# Edits to a minibinder against an NAD-dependent protein deacetylase

The target is an NAD-dependent protein deacetylase from the Terrabacteria group.

Target sequence: MGNEKQYAELAAILAGAERMVFLGGAGVSTGSGIPDFRGSAGLYTASSPEEEPPERVLSGTYLRRFPEKFFAYYRRHMLYPGARPNAAHRALAQLEREGKLAAVITQNIDGLHQAAGSHNVLELHGSVLRNECLSCGREYPLSLVLETDGVPHCPACGGIVRPDVVLYGEGLDMRILTRAVNAIRAADVLLVGGTSLTVYPAAALPDEFTGKHLVIINRTPTPLDRRAELVIRDPIQSVLPAAIGLSAD

Starting binder sequence: MPKRPRPTNFAKLRARLPNGDEMIATATTEKYVLQIPPSATPEQRAAAGRAAWAVFRAFLNEVNEVDRE

This is the structural model for those sequences.
Amino acid sequence: MGNEKQYAELAAILAGAERMVFLGGAGVSTGSGIPDFRGSAGLYTASSPEEEPPERVLSGTYLRRFPEKFFAYYRRHMLYPGARPNAAHRALAQLEREGKLAAVITQNIDGLHQAAGSHNVLELHGSVLRNECLSCGREYPLSLVLETDGVPHCPACGGIVRPDVVLYGEGLDMRILTRAVNAIRAADVLLVGGTSLTVYPAAALPDEFTGKHLVIINRTPTPLDRRAELVIRDPIQSVLPAAIGLSAD
Amino acid sequence: MPKRPRPTNFAKLRARLPNGDEMIATATTEKYVLQIPPSATPEQRAAAGRAAWAVFRAFLNEVNEVDRE
């Protein structure tokens, strides 16, 4: 089947969808200029041997012990304030507005689904847009981190403010994870995009799907490919807009 | 009388990889934590994640039943 036939098949599935759920990762945002940390241009492959590994620096322990170094690394490698949503983000937001998409479940922390207009976004790993004082719990926007040199401190109490991002060694919010499972269990279509499904527990979420159509849009193989009704290898920012008649970027 | 009458808001799985390292999964009403050793191969990591998920699914199903009733 050629790509044109696959896109037509996807369009038919999306047209018939009544309660679709999207599960996505870093590949959704590479079209917005945010590198996939595990890809060839990503953090794991671009780091010099002299730099500490991302797993060590992006950990709760490192943040507490070396907050200055954590925030220097975090600003350099994890924050992309100029990034804008791409046509994949906009296509998903349009599907939500049409009443077809019930939830976006994302491993991404960039907030670009919301910036494209999506309302029901389940952020498994949190968001760079939300920050919390470690002492008093007050919440602050990303601008506090961007406008501070060094370690951001709570204007109200002086405590260190950290991102609401799941760091290495930390747990996922059970309420978010439960909502993700319940959304998938209720879905008639599960659309998986921009993720290799190798990071748990997100990779296990498709096990909860019992609906009609499972579709994968990912440039590389996933463990779920054999189960999927349709697997499309093209970039998701090309695939999704084409399937719903929206302009690509 | 009953020493442990109340179920905890807690589920835990410990599993041993062939090299002796341990995977630990913990689910509470607030957090889900999965610790897989760096030494795990991709296949071992996937197997550990699926085993932990089975335990988590049982815990989650029990929580959902309470919420519905």

Every structure and binding effect described here is a computational prediction, not a measurement.

## Design 1: K31R

The predicted effect of K31R on binding is neutral. In the binder's third strand, Lys31 only grazes target Gly171, Leu172 and Met174. Arginine lies against target Gly171 and Asp173 and hydrogen-bonds to the Gly171 backbone, perhaps gaining little because water competes for such bonds. The starting design remains the parent.

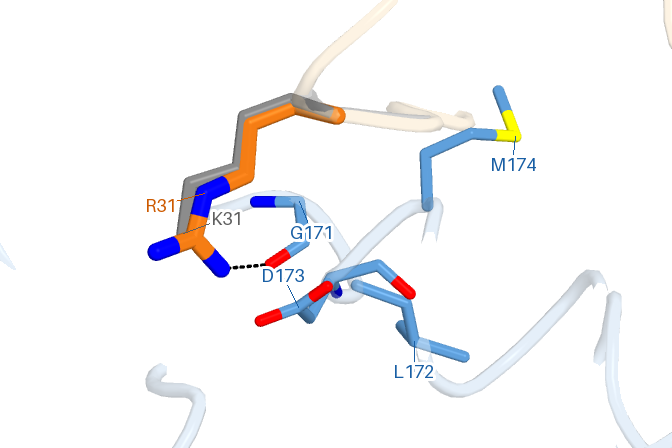
K31R, with the old side chain in gray, the new one in orange, and target Gly171, Leu172, Asp173 and Met174 in blue. Each close-up shows one of several predicted models, with close polar atoms joined by dashes; the text goes by what most predictions agree on, which may be fewer bonds.

## Design 2: T29I

Per the model, binding after T29I falls below that of the parent. Threonine and isoleucine both make only marginal contact with target Met174, so the contacts do not explain the decline. This binder loop may prefer a small polar residue, and Thr29 stays.

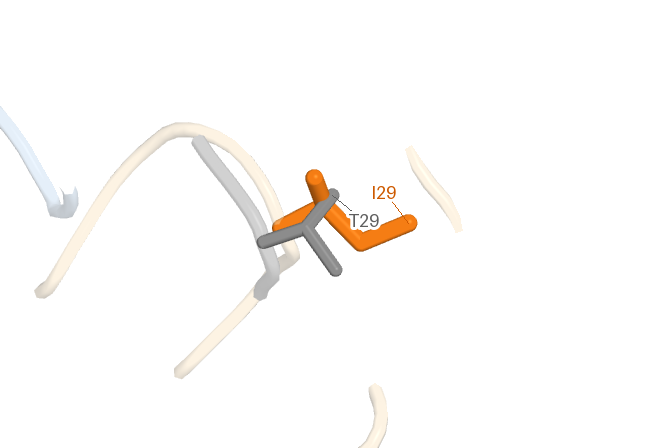
T29I, with no target residue near enough to be drawn.

## Design 3: A48F/F59W

With A48F/F59W, modelled binding appears enhanced. Both edits lie in the binder's helix, where position 48 has no lasting target contact before or after. Phe59 scarcely reaches target Met174, whereas tryptophan packs against it, although binder Leu60 loses its contact with target Thr178.

A broad indole ring suits methionine's flexible, polarizable side chain and could account for the gain, but neither edit is tested alone. This design becomes the parent.

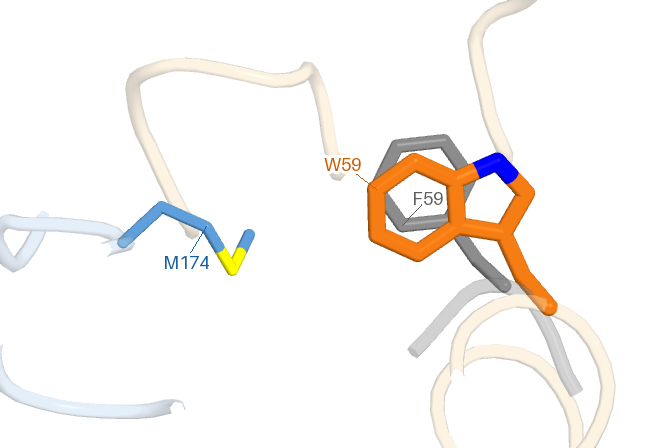
F59W beside target Met174.

## Design 4: E30P

The computed effect of E30P on binding is detrimental. This binder loop position keeps its main-chain hydrogen bond with target Met174, but two packing contacts disappear elsewhere: binder Trp53 with target Leu177, and binder Arg57 with target Glu208. Proline restricts the backbone and may thereby shift how the helix sits. The edit is dropped.

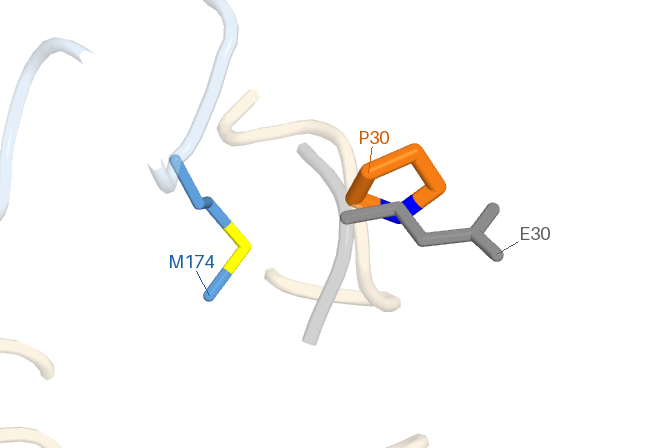
E30P beside target Met174.

## Design 5: F10N

Predicted binding moves neither up nor down after F10N. At this position in the binder's first strand, neither phenylalanine nor asparagine holds a contact with the target, which fits the lack of effect. The parent keeps Phe10.

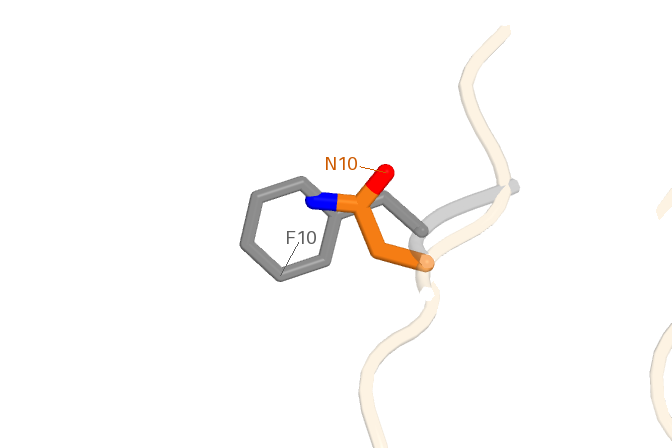
F10N, with no target residue within drawing range.

## Design 6: E30I/Y32L

In the presence of E30I/Y32L, predicted binding is greatly diminished. In the parent, binder Glu30 and Tyr32 form backbone-to-backbone hydrogen bonds with target Met174 and Leu172, respectively. Tyr32, in the third strand, also rests against target Met174, Leu177 and Pro201.

The variant cannot be placed reliably on the target, so its contacts are unknown. Leucine may be a poor substitute for the flat ring, or branched isoleucine may strain the loop. Neither edit is kept.

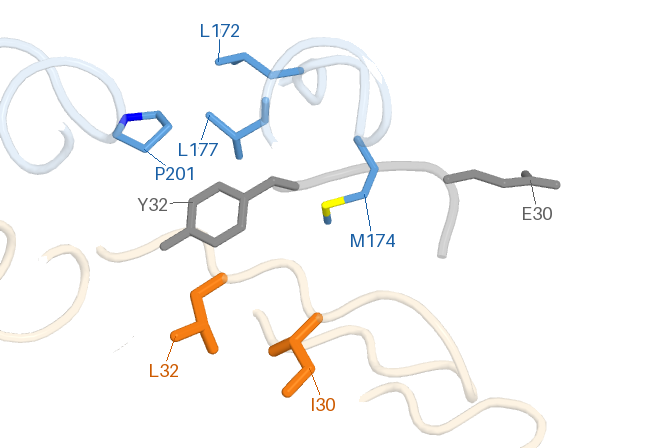
E30I/Y32L laid onto the parent's pose, with target Leu172, Met174, Leu177 and Pro201.

## Design 7: A27L

The effect of A27L on binding is predicted to be favorable. Ala27, in the binder's second strand, brushes target Met174, while leucine makes no persistent target contact. The gains appear along the binder's helix: Arg50 hydrogen-bonds to target Tyr200, Phe56 meets target Val181, and Leu60 regains target Thr178.

The benefit therefore seems indirect, perhaps because the larger hydrophobic side chain fills space within the binder and settles the helix. This design becomes the parent, carrying A27L/A48F/F59W.

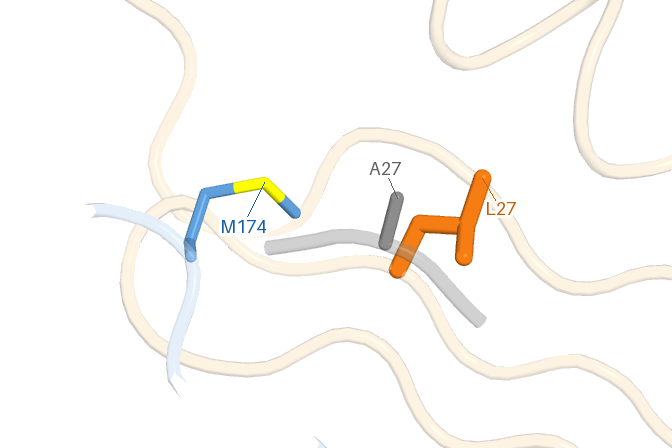
A27L near target Met174.

## Design 8: Y32F/Q35I

Per the model, Y32F/Q35I leaves binding level with the parent. In the binder's third strand, Phe32 preserves the backbone bond to target Leu172 and the packing against Met174, Leu177 and Pro201, suggesting that the tyrosine hydroxyl is dispensable. Binder Ile35 rests on target Gly169, which glutamine hardly reaches, without evident benefit. The parent is unchanged.

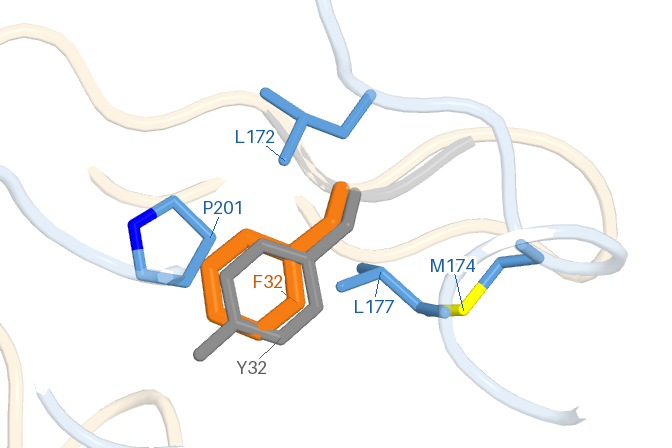
Y32F among target Leu172, Met174, Leu177 and Pro201.

## Design 9: E30D/R45A

With E30D/R45A, computed binding appears unaffected. Asp30 retains the binder loop's negative charge and its hydrogen bond to target Met174, which uses only main-chain atoms. In the binder's helix, Arg45 skims target Thr198 and Tyr200, and alanine skims only Tyr200, so there is probably little to lose. Neither edit is carried forward.

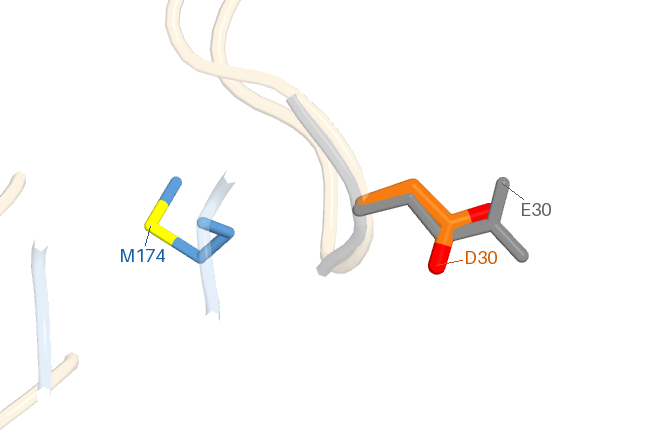
E30D beside target Met174.

## Design 10: A46E/G49A

The modelled effect of A46E/G49A on binding is neutral. Both positions in the binder's helix face target Tyr200. Glu46 packs against it as alanine does, and the added methyl of Ala49 firms up a faint contact. Binder Leu34 and Arg50 already meet this tyrosine, so further coverage may add little. The parent stands.

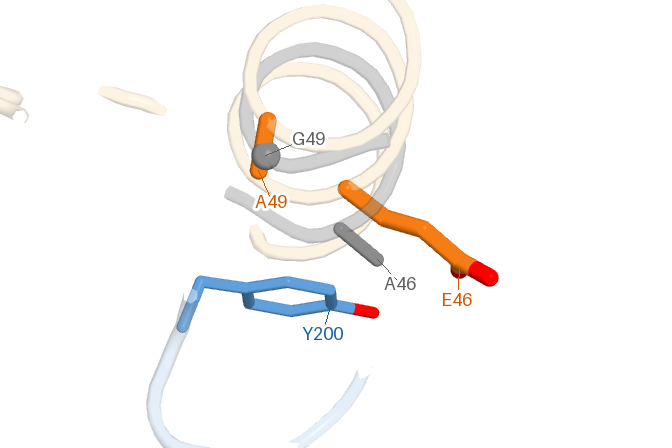
A46E/G49A around target Tyr200.

## Design 11: F10N

Made in the parent that now carries Leu27, F10N again shifts predicted binding in neither direction. This time binder Phe10 does lie against target Met174, and asparagine gives up that contact. It seems expendable, possibly because binder Tyr32, Phe56 and Trp59 also surround the methionine. The edit is not adopted.

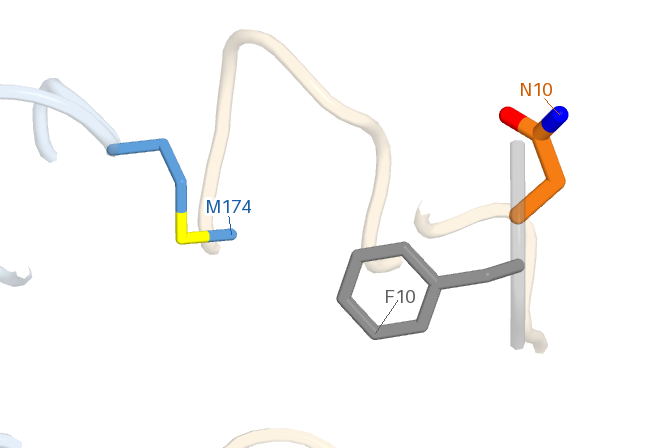
F10N near target Met174.

## Design 12: R45A/N61D

In the presence of R45A/N61D, both in the binder's helix, predicted binding appears unchanged. Ala45 again loses only a glancing contact with target Thr198. Asp61 replaces asparagine's hydrogen bond to target Arg185 with a salt bridge, whose attraction may be offset by the cost of shedding water. The parent is retained.

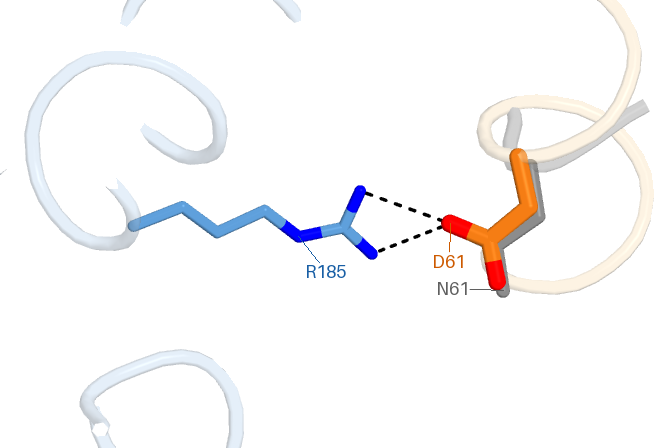
N61D facing target Arg185.

## Design 13: K31F/W53K

The predicted effect of K31F/W53K on binding is severely detrimental. In the parent's third strand, Lys31 rests on target Gly171. Trp53, in its helix, nestles among target Leu177, Val181, Pro201, Ala204, Leu205 and Glu208, and hydrogen-bonds to that glutamate.

No trustworthy pose emerges for the variant. Replacing an indole with a slender, charged side chain in a largely hydrophobic pocket is the likelier cause, though a contribution from K31F cannot be excluded. Both edits are discarded.

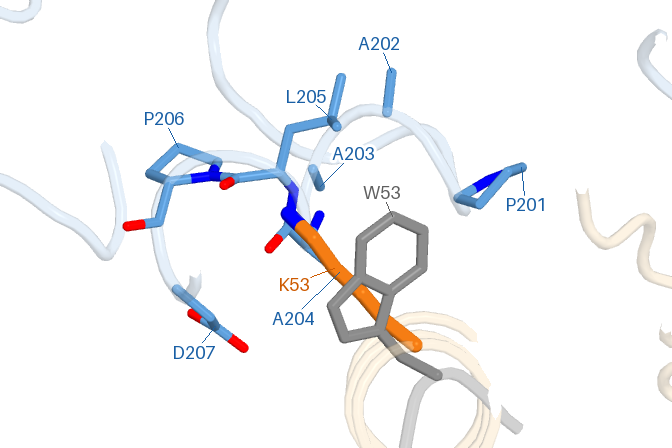
W53K laid onto the parent's pose, with target residues Pro201 through Asp207.

## Design 14: F10N/A46E

Per the model, binding after F10N/A46E stays about where it is in the parent. Binder Asn10 forfeits the contact with target Met174, while binder Glu46 maintains packing against target Tyr200. Binder Arg50 also loses its hydrogen bond to Tyr200, which suggests that this bond alone does not explain the benefit of A27L. The edits are set aside.

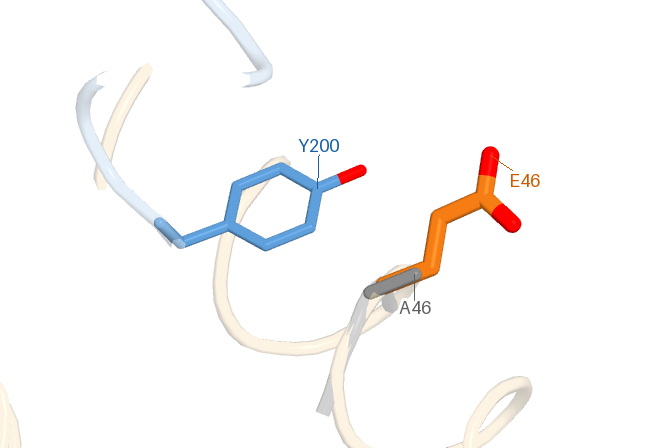
A46E beside target Tyr200.

## Design 15: V33I

With V33I, modelled binding appears unaffected. Both side chains reach from the binder's third strand to target Gly171, and glycine presumably offers little surface for an extra methyl group. Val33 stays.

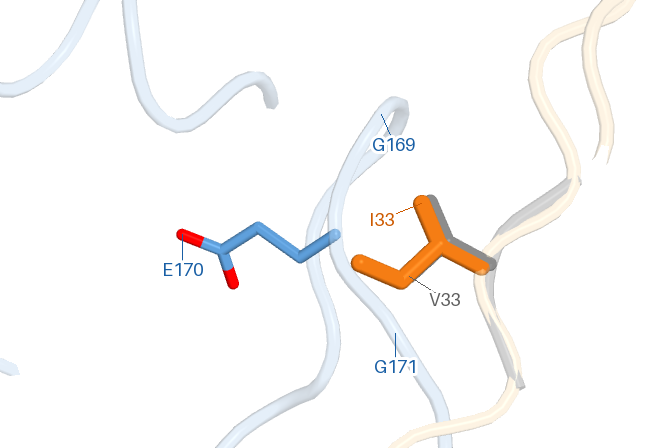
V33I alongside target Gly169, Glu170 and Gly171.

## Design 16: K31L/N61E

The computed effect of K31L/N61E on binding is neutral. On the binder's third strand, Leu31 lies against target Gly171 as lysine does. On its helix, Glu61 turns the hydrogen bond with target Arg185 into a salt bridge and, like aspartate, brings no apparent advantage. The parent is kept.

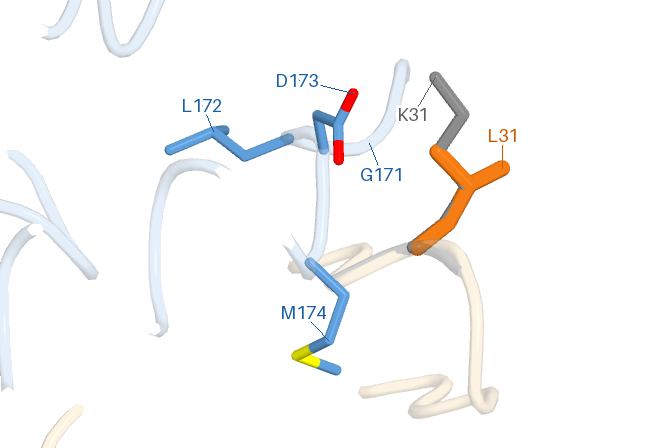
K31L with target Gly171, Leu172, Asp173 and Met174.

## The final design: A27L/A48F/F59W

Design 7 is the best overall, and it is predicted to bind far better than the starting design.

Final binder sequence: MPKRPRPTNFAKLRARLPNGDEMIATLTTEKYVLQIPPSATPEQRAAFGRAAWAVFRAWLNEVNEVDRE

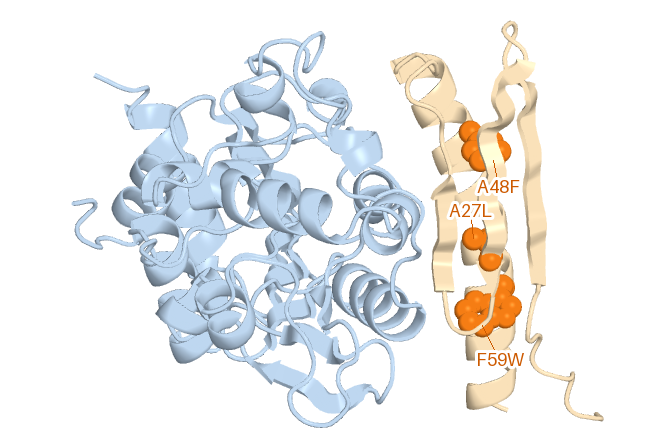
The whole final complex, with the target in pale blue, the binder in pale orange and the A27L/A48F/F59W side chains as orange spheres.

## What the target wants from a binder

The predictions favor a binder that pairs its backbone with a target loop and sets large hydrophobic side chains against the neighboring helices. Binder positions 30 and 32 supply the backbone bonds, with either acidic residue tolerated at 30 and either tyrosine or phenylalanine at 32. On the binder's helix, Trp53 fills the main pocket, and Phe56 and Leu60 extend the nonpolar surface. Trp59, introduced together with Phe48, covers target Met174, while binder Leu27 appears to help indirectly.

Around this center, binder Leu34, Ala46 and Arg50 meet target Tyr200, and binder Arg50 and Arg57 form salt bridges with target Asp207 and Glu208. Binder position 61 accepts an amide or an acid opposite target Arg185, and extra contacts at the rim bring no predicted gain.

The predictions disfavor isoleucine at 29, proline at 30 and, most strongly, the two paired edits that remove the aromatic ring at 32 or 53. They favor keeping both rings and preserving the shape of the binder loop that leads into the third strand.